Substitutions in a minibinder against a phage protein

Target, a phage protein: MSISFEKLRITLKSVGVPVTRDKAEKGTDYPYIVYSNVSQGKKMASSKVHRRMPYYQISFYTTGTEKDLIALENALEEAGIPYTDFVGIQGDENDDTVTNFYTYVRCIEDGK

Starting minibinder: SNHEALFGAMEPLMRLLGRNGVPSRADGRRFLSLAAQFDAVMRDDDATPEDFQRVKDDLERFHRKVEAEIAAQ

Structure prediction before any mutation:
């Protein structure tokens, strides 16, 4: 059951918090979502069919608790996007009130 | 494939830590280090099967350690 990147992106934006790729803009208020592509995006220049294993890392940064995740979890589940469970880790080395809750999602960007 | 095997080690570790929390700050730091290695290998077009296996073994060893710590609580 394939999940396109565009479906993932729309789903993340539906949560209603700022969503950015790779790195949040300076001054972004908590909570916010950052996503990153973890899969190789290799281009075969001349000869071979490449295989794509597109995983995305989704980070939810908050100064609150895991209760803040409920909207994101609901959105992913309603969209039928399977994810690993969220793991909470320190989100800012200089501010221990910030938690990074993150998970991995498997997507297929171009199913060729 | 190597990517699927490596993700197969990461997924159950994420489930364990997500359900139970990270038991200590030291475990959190180790997990972040392993996650960085996982990300690096997954993105590296030139990674060898040995690179995948090394990170996979480290993830599985960490999983067993944390699992034992949680069970002892």
């Amino acid at each position: 059951m394939s999940i396109s990147f565009e479906k993932l992106r729309i789903t993340l934006k539906s949560v209603g918090v700022p969503v950015t790729r790779d790195k949040a803009e300076k001054g972004t208020d908590y909570p916010y979502i950052v996503y990153s592509n973890v899969s190789q995006g290799k281009k075969m220049a001349s000869s071979k069919v490449h295989r794509r294993m597109p995983y995305y890392q989704i980070s939810f940064y908050t100064t609150g608790t895991e209760k803040d995740l409920i909207a994101l979890e609901n959105a992913l589940e309603e969209a039928g996007i399977p994810y690993t469970d969220f793991v909470g880790i320190q989100g800012d080395e200089n501010d221990d009130t910030v938690t990074n809750f993150y998970t991995y999602v498997r997507c297929i960007e171009d199913g060729k | 494939s190597n990517h699927e095997a490596l993700f197969g080690a990461m997924e159950p570790l994420m489930r364990l830590l997500g359900r139970n929390g990270v038991p200590s700050r030291a475990d959190g730091r180790r997990f972040l280090s392993l996650a960085a290695q996982f990300d690096a290998v997954m993105r590296d077009d030139d990674a060898t099967p040995e690179d995948f296996q090394r990170v996979k073994d480290d993830l599985e060893r960490f999983h067993r350690k944390v699992e034992a710590e949680i069970a002892a609580q």

All structures and effects on binding described here come from computation rather than experiment.

1. Substituting E4->N and L32->I in the starting binder, the initial template, is predicted to impair binding. In the template, E4 rests against target M53 and L32 against target I89. The variant cannot be placed reliably on the target, and the effects of the two substitutions cannot be separated.

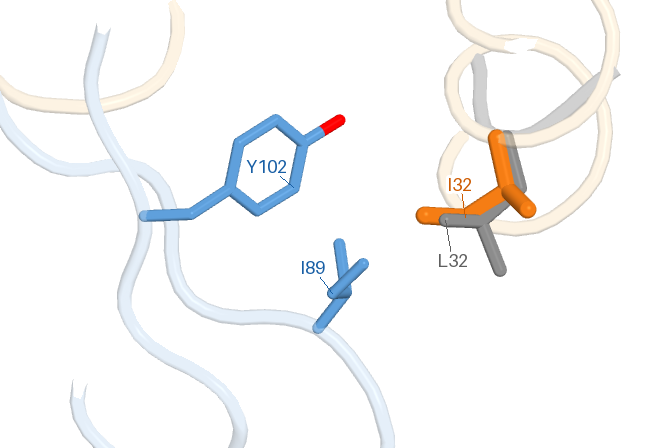
L32->I overlaid on the template pose near target I89 and Y102, with the old side chain gray, the new one orange and target residues blue. Here and below, any dashes link polar atoms that lie close in one sampled model; the text counts only contacts that most of the models share.

2. M10->F is predicted to impair binding. Binder M10, in the first helix, lies against target Y104. A rigid ring may fit there less readily than flexible methionine, although the variant yields no dependable pose to confirm this.

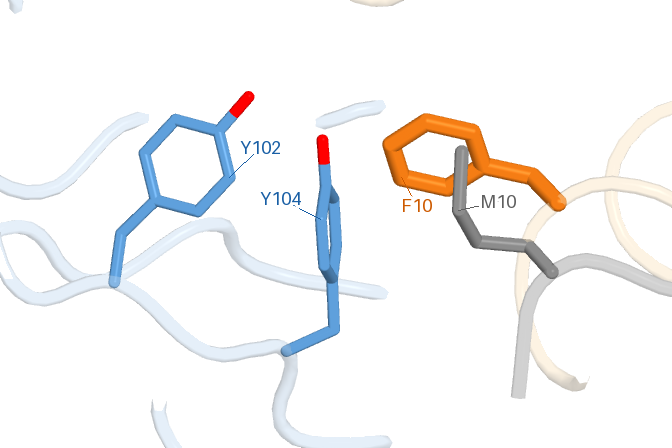
M10->F beside target Y102 and Y104.

3. Together, H3->D and A9->V are predicted to improve binding. Binder H3 hydrogen-bonds to target Q40 and touches M53, whereas D3 lies against target R52 and hydrogen-bonds to the M53 backbone. Binder position 9 makes no lasting contact in either form. Elsewhere, binder R25 gains a salt bridge to target D96 and binder R19 loses one to target D85. An acidic residue plausibly suits the neighboring arginine, but neither substitution is tested alone. This design becomes the template.

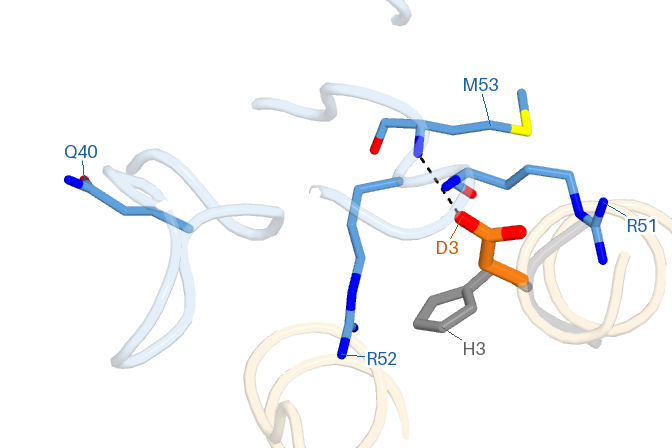
H3->D with target Q40, R51, R52 and M53.

4. With A35->L, binding is predicted to be impaired. Both side chains reach target Y102 from the second helix, but surrounding contacts shift: despite some gains, binder D3 loses its hydrogen bond, and binder F7 and M14 leave target T84. The bulkier leucine may nudge the helices out of position.

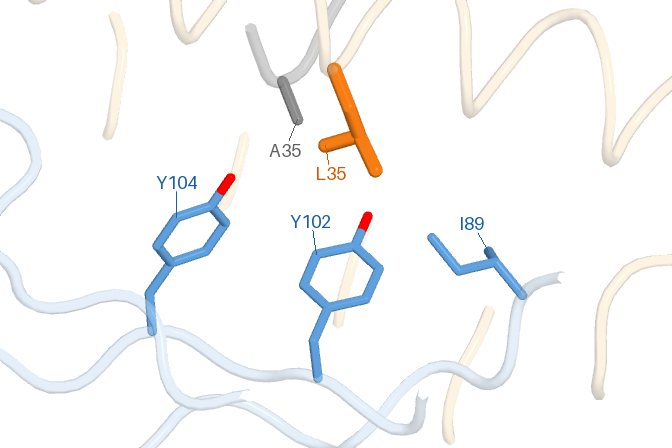
A35->L among target I89, Y102 and Y104.

5. D45->Y is predicted to impair binding severely. Binder D45 sits in a loop against target K42 and K43, and no reliable complex emerges with tyrosine. A small acidic side chain probably suits these lysines better than a large neutral ring.

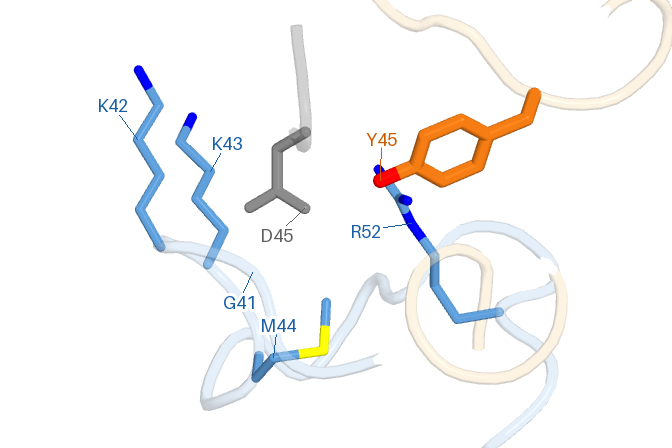
D45->Y overlaid on the template pose near target G41, K42 and K43.

6. The pair L17->Q and D39->I is predicted to impair binding greatly. Binder L17 covers target V87, while binder D39 touches target V38 and hydrogen-bonds to Y104. The variant's placement is uncertain. Either making a hydrophobic contact polar or removing a hydrogen-bonding group could be responsible.

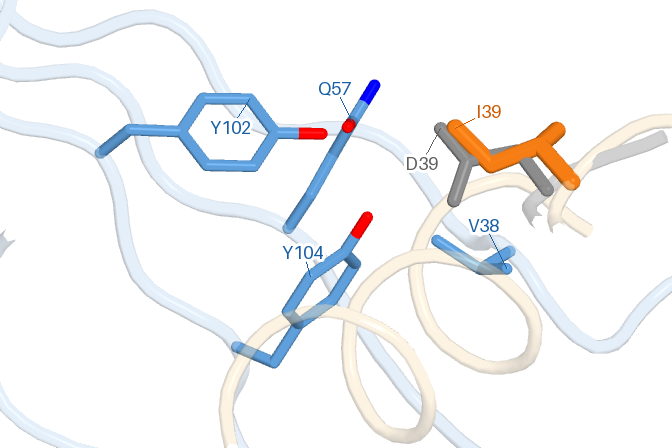
D39->I overlaid on the template pose near target V38, Q57, Y102 and Y104.

7. D3->R is predicted to impair binding. The template's D3 meets target R52 and the M53 backbone, but the variant adopts another pose, with R3 near the similarly charged target K43. This basic region appears to disfavor an added positive charge.

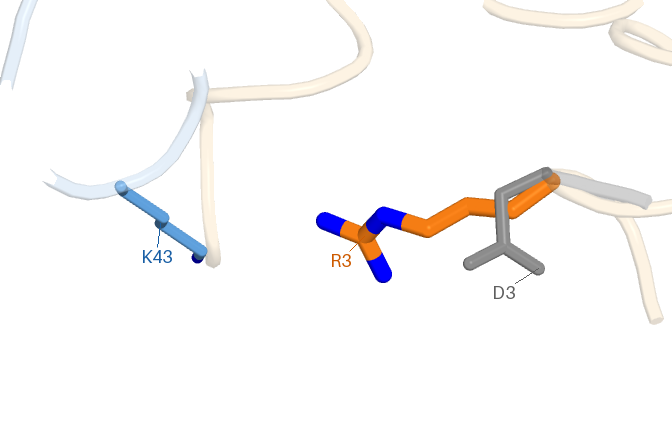
D3->R near target K43, with the template overlaid on the variant's pose.

8. Combining R25->L with F31->W is predicted to impair binding strongly. Leucine cannot keep the salt bridge from binder R25 to target D96, and tryptophan enlarges a ring that lies against target Y102. Lost charge pairing or crowding may contribute, but there is no trustworthy pose to distinguish them.

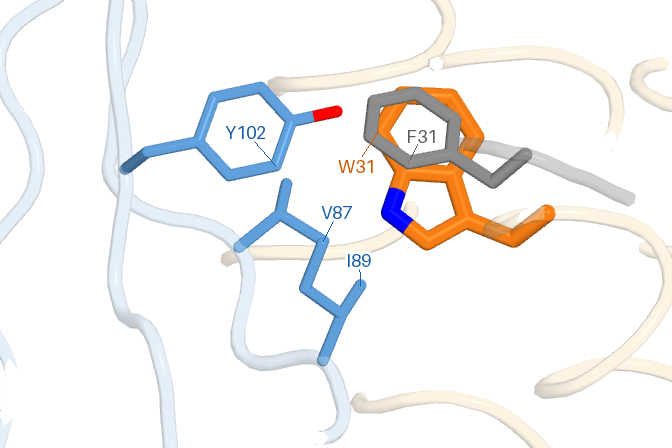
F31->W with target V87, I89 and Y102.

9. For D44->W, the prediction is impaired binding. Binder loop residue D44 makes a backbone hydrogen bond with target R52, whereas W44 makes one with target K43 in an altered pose. The large ring may be hard to accommodate in the original arrangement.

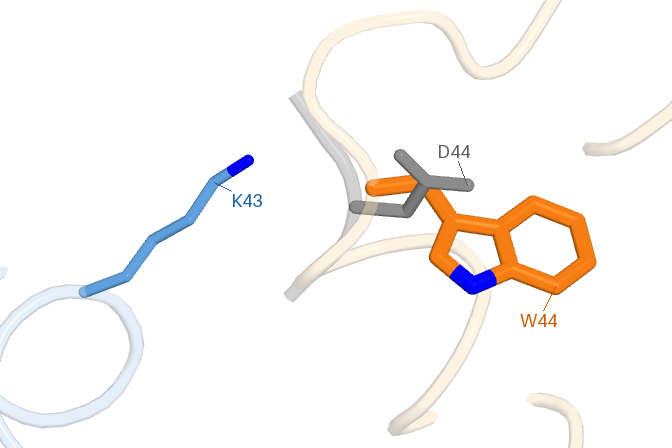
D44->W near target K43, with the template overlaid on the variant's pose.

10. R43->S is predicted to improve binding. Binder R43 hydrogen-bonds to the backbone of target N37 and leans on V38 and Q40, which serine only grazes. Meanwhile, binder D3 and E4 gain salt bridges to target R52 and R106, respectively, and binder F7 reaches target M53. Shortening this second-helix side chain may let the first helix settle more favorably. The substitution is carried forward.

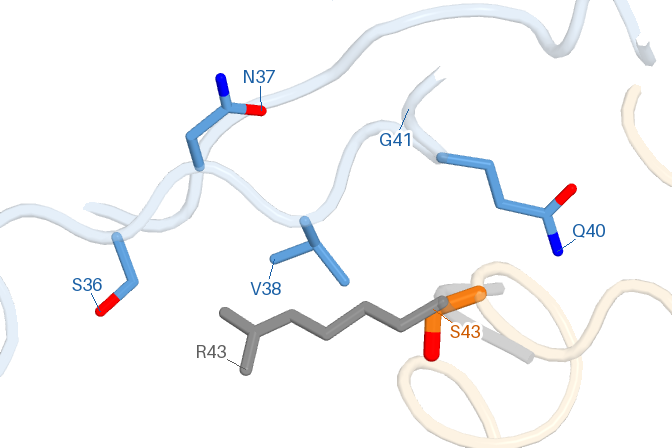
R43->S beside target N37, V38 and Q40.

11. A design with E11->Q and L32->H is predicted to impair binding markedly. Binder position 11 trades a salt bridge with target R106 for contact with T84, while histidine keeps leucine's contact with target I89. The cost could come from the lost charge pair, from a polar ring on a hydrophobic surface, or from both.

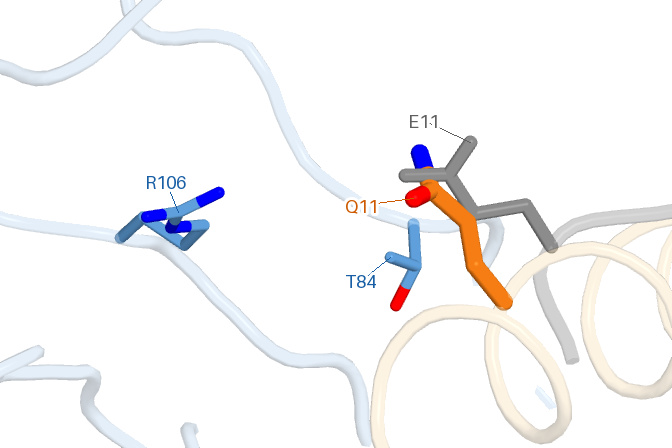
E11->Q with target T84 and R106.

12. D39->N is predicted to improve binding. Binder D39 hydrogen-bonds to target Y55 and Y104; N39 bonds to target Y102 and Y104, also rests against Y104, and retains contact with V38. Binder F31 and L32 gain contacts with target I89 and Y102, respectively, although binder D3 and E4 lose their salt bridges. A neutral amide, able to donate and accept hydrogen bonds, is probably easier to bury among tyrosines than a carboxylate. This design is the new template.

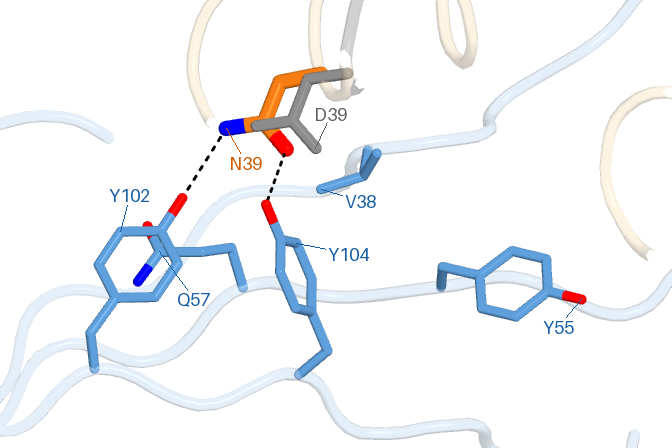
D39->N among target V38, Y55, Y102 and Y104.

13. M14->N is predicted to impair binding sharply. From the first helix, binder M14 spans target T84, V87, Y102, T103 and Y104. Asparagine reaches only target T84 and the D85 backbone. It hydrogen-bonds to both, but this apparently cannot replace methionine's broad nonpolar contact.

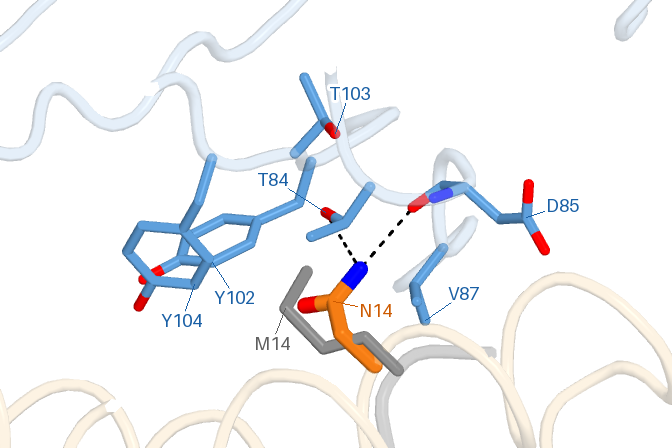
M14->N with target T84, D85, V87, Y102 and Y104.

14. Introducing E4->L with R25->G is predicted to impair binding substantially. Leucine turns a glancing contact with target M53 into a fuller one, while glycine removes the salt bridge to target D96 and may loosen the second helix. As in design 8, the loss of binder R25 is a plausible cause but is not isolated.

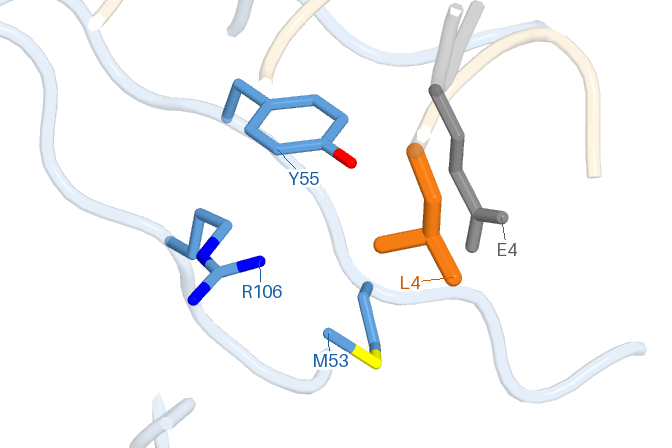
E4->L near target M53, Y55 and R106.

15. M10->W and M42->F are jointly predicted to impair binding severely. Binder W10 still meets target Y104, and binder F42 keeps target Y55 but exchanges V38 for a backbone hydrogen bond with R52. Binder M14 loses target T103 and Y104, and binder N39 loses its bond to target Y102, suggesting that one or both rings displace their neighbors.

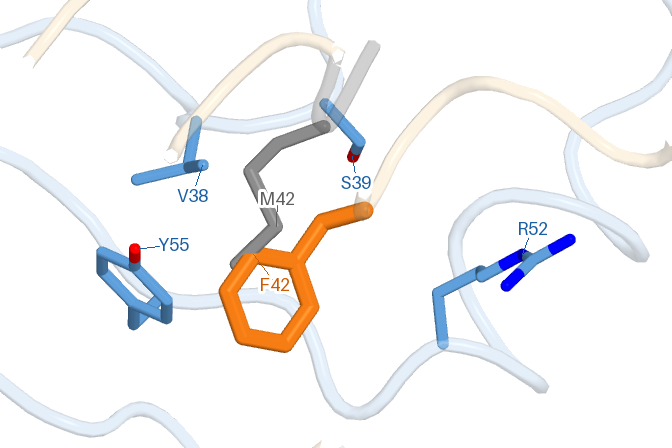
M42->F with target V38, S39, R52 and Y55.

16. With L17->K and A35->I, a large impairment of binding is predicted. Binder L17 and A35 contact target V87 and Y102, respectively. The variant sits differently, with K17 forming a salt bridge to target E77 and I35 brushing target Y83. Added charge or branched bulk may be incompatible with the original hydrophobic site.

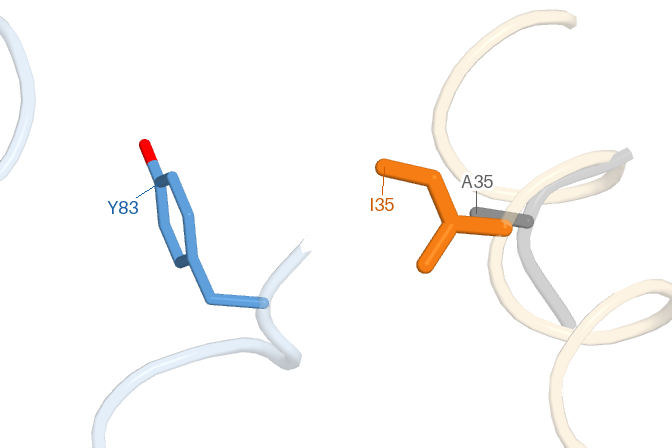
A35->I near target Y83, with the template overlaid on the variant's pose.

17. E4->W is predicted to leave binding essentially unchanged. Binder E4 only skims target M53 and Y55, whereas tryptophan lies against target M53 and R106; binder M42 also loses target V38. Extra contact at this apparently peripheral position brings no clear benefit, and the template is retained.

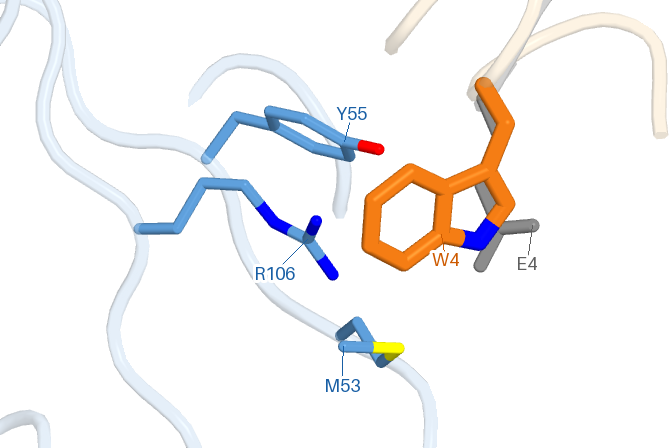
E4->W near target M53, Y55 and R106.

18. N39->V is predicted to impair binding greatly. Valine keeps the contact with target V38 but no longer rests on Y104 or hydrogen-bonds to Y102 and Y104. Alongside designs 6 and 12, this suggests that binder position 39 needs a hydrogen-bonding side chain, preferably a neutral one.

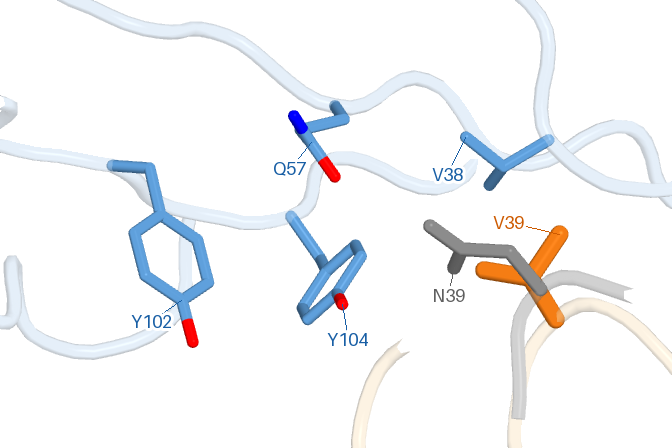
N39->V among target V38, Q57, Y102 and Y104.

The best design overall is design 12, which carries H3->D, A9->V, D39->N and R43->S. It is predicted to bind far better than the starting minibinder, and its interface is modelled with confidence.

Final sequence: SNDEALFGVMEPLMRLLGRNGVPSRADGRRFLSLAAQFNAVMSDDDATPEDFQRVKDDLERFHRKVEAEIAAQ

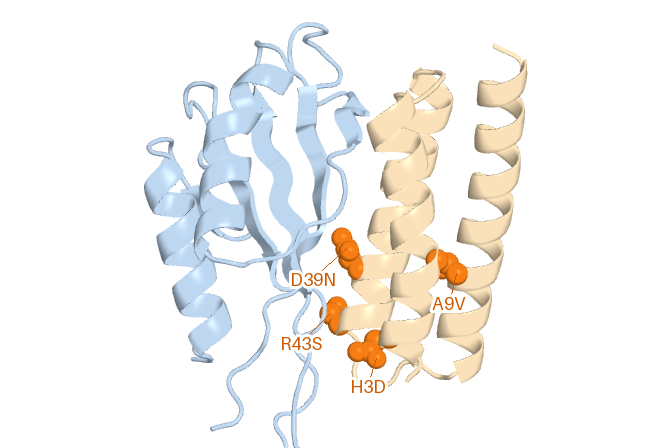
The final complex, with the target pale blue, the binder pale orange and side chains that differ from the start as orange spheres.

The predictions favor a hydrophobic two-helix face laid across the target's strands, around Y55, V87, I89, Y102 and Y104. The binder supplies F7, M10, M14 and L17 from its first helix and F31, L32, A35, F38 and M42 from its second. Single substitutions support a long nonpolar side chain at 14, flexible methionine at 10, small residues at 35 and 43, and a neutral amide at 39 to bond with the target's tyrosines.

Around this core, the predictions favor complementary charge: aspartate at binder positions 3 and 45, toward the target's basic K42, K43 and R52, and, on evidence from paired substitutions only, binder R25 opposite target D96. Binder position 4 tolerates tryptophan without gain. They disfavor aromatic replacements at binder positions 10, 44 and 45, extra bulk at 35, a positive charge at 3, a short polar residue at 14 and a branched hydrophobic one at 39.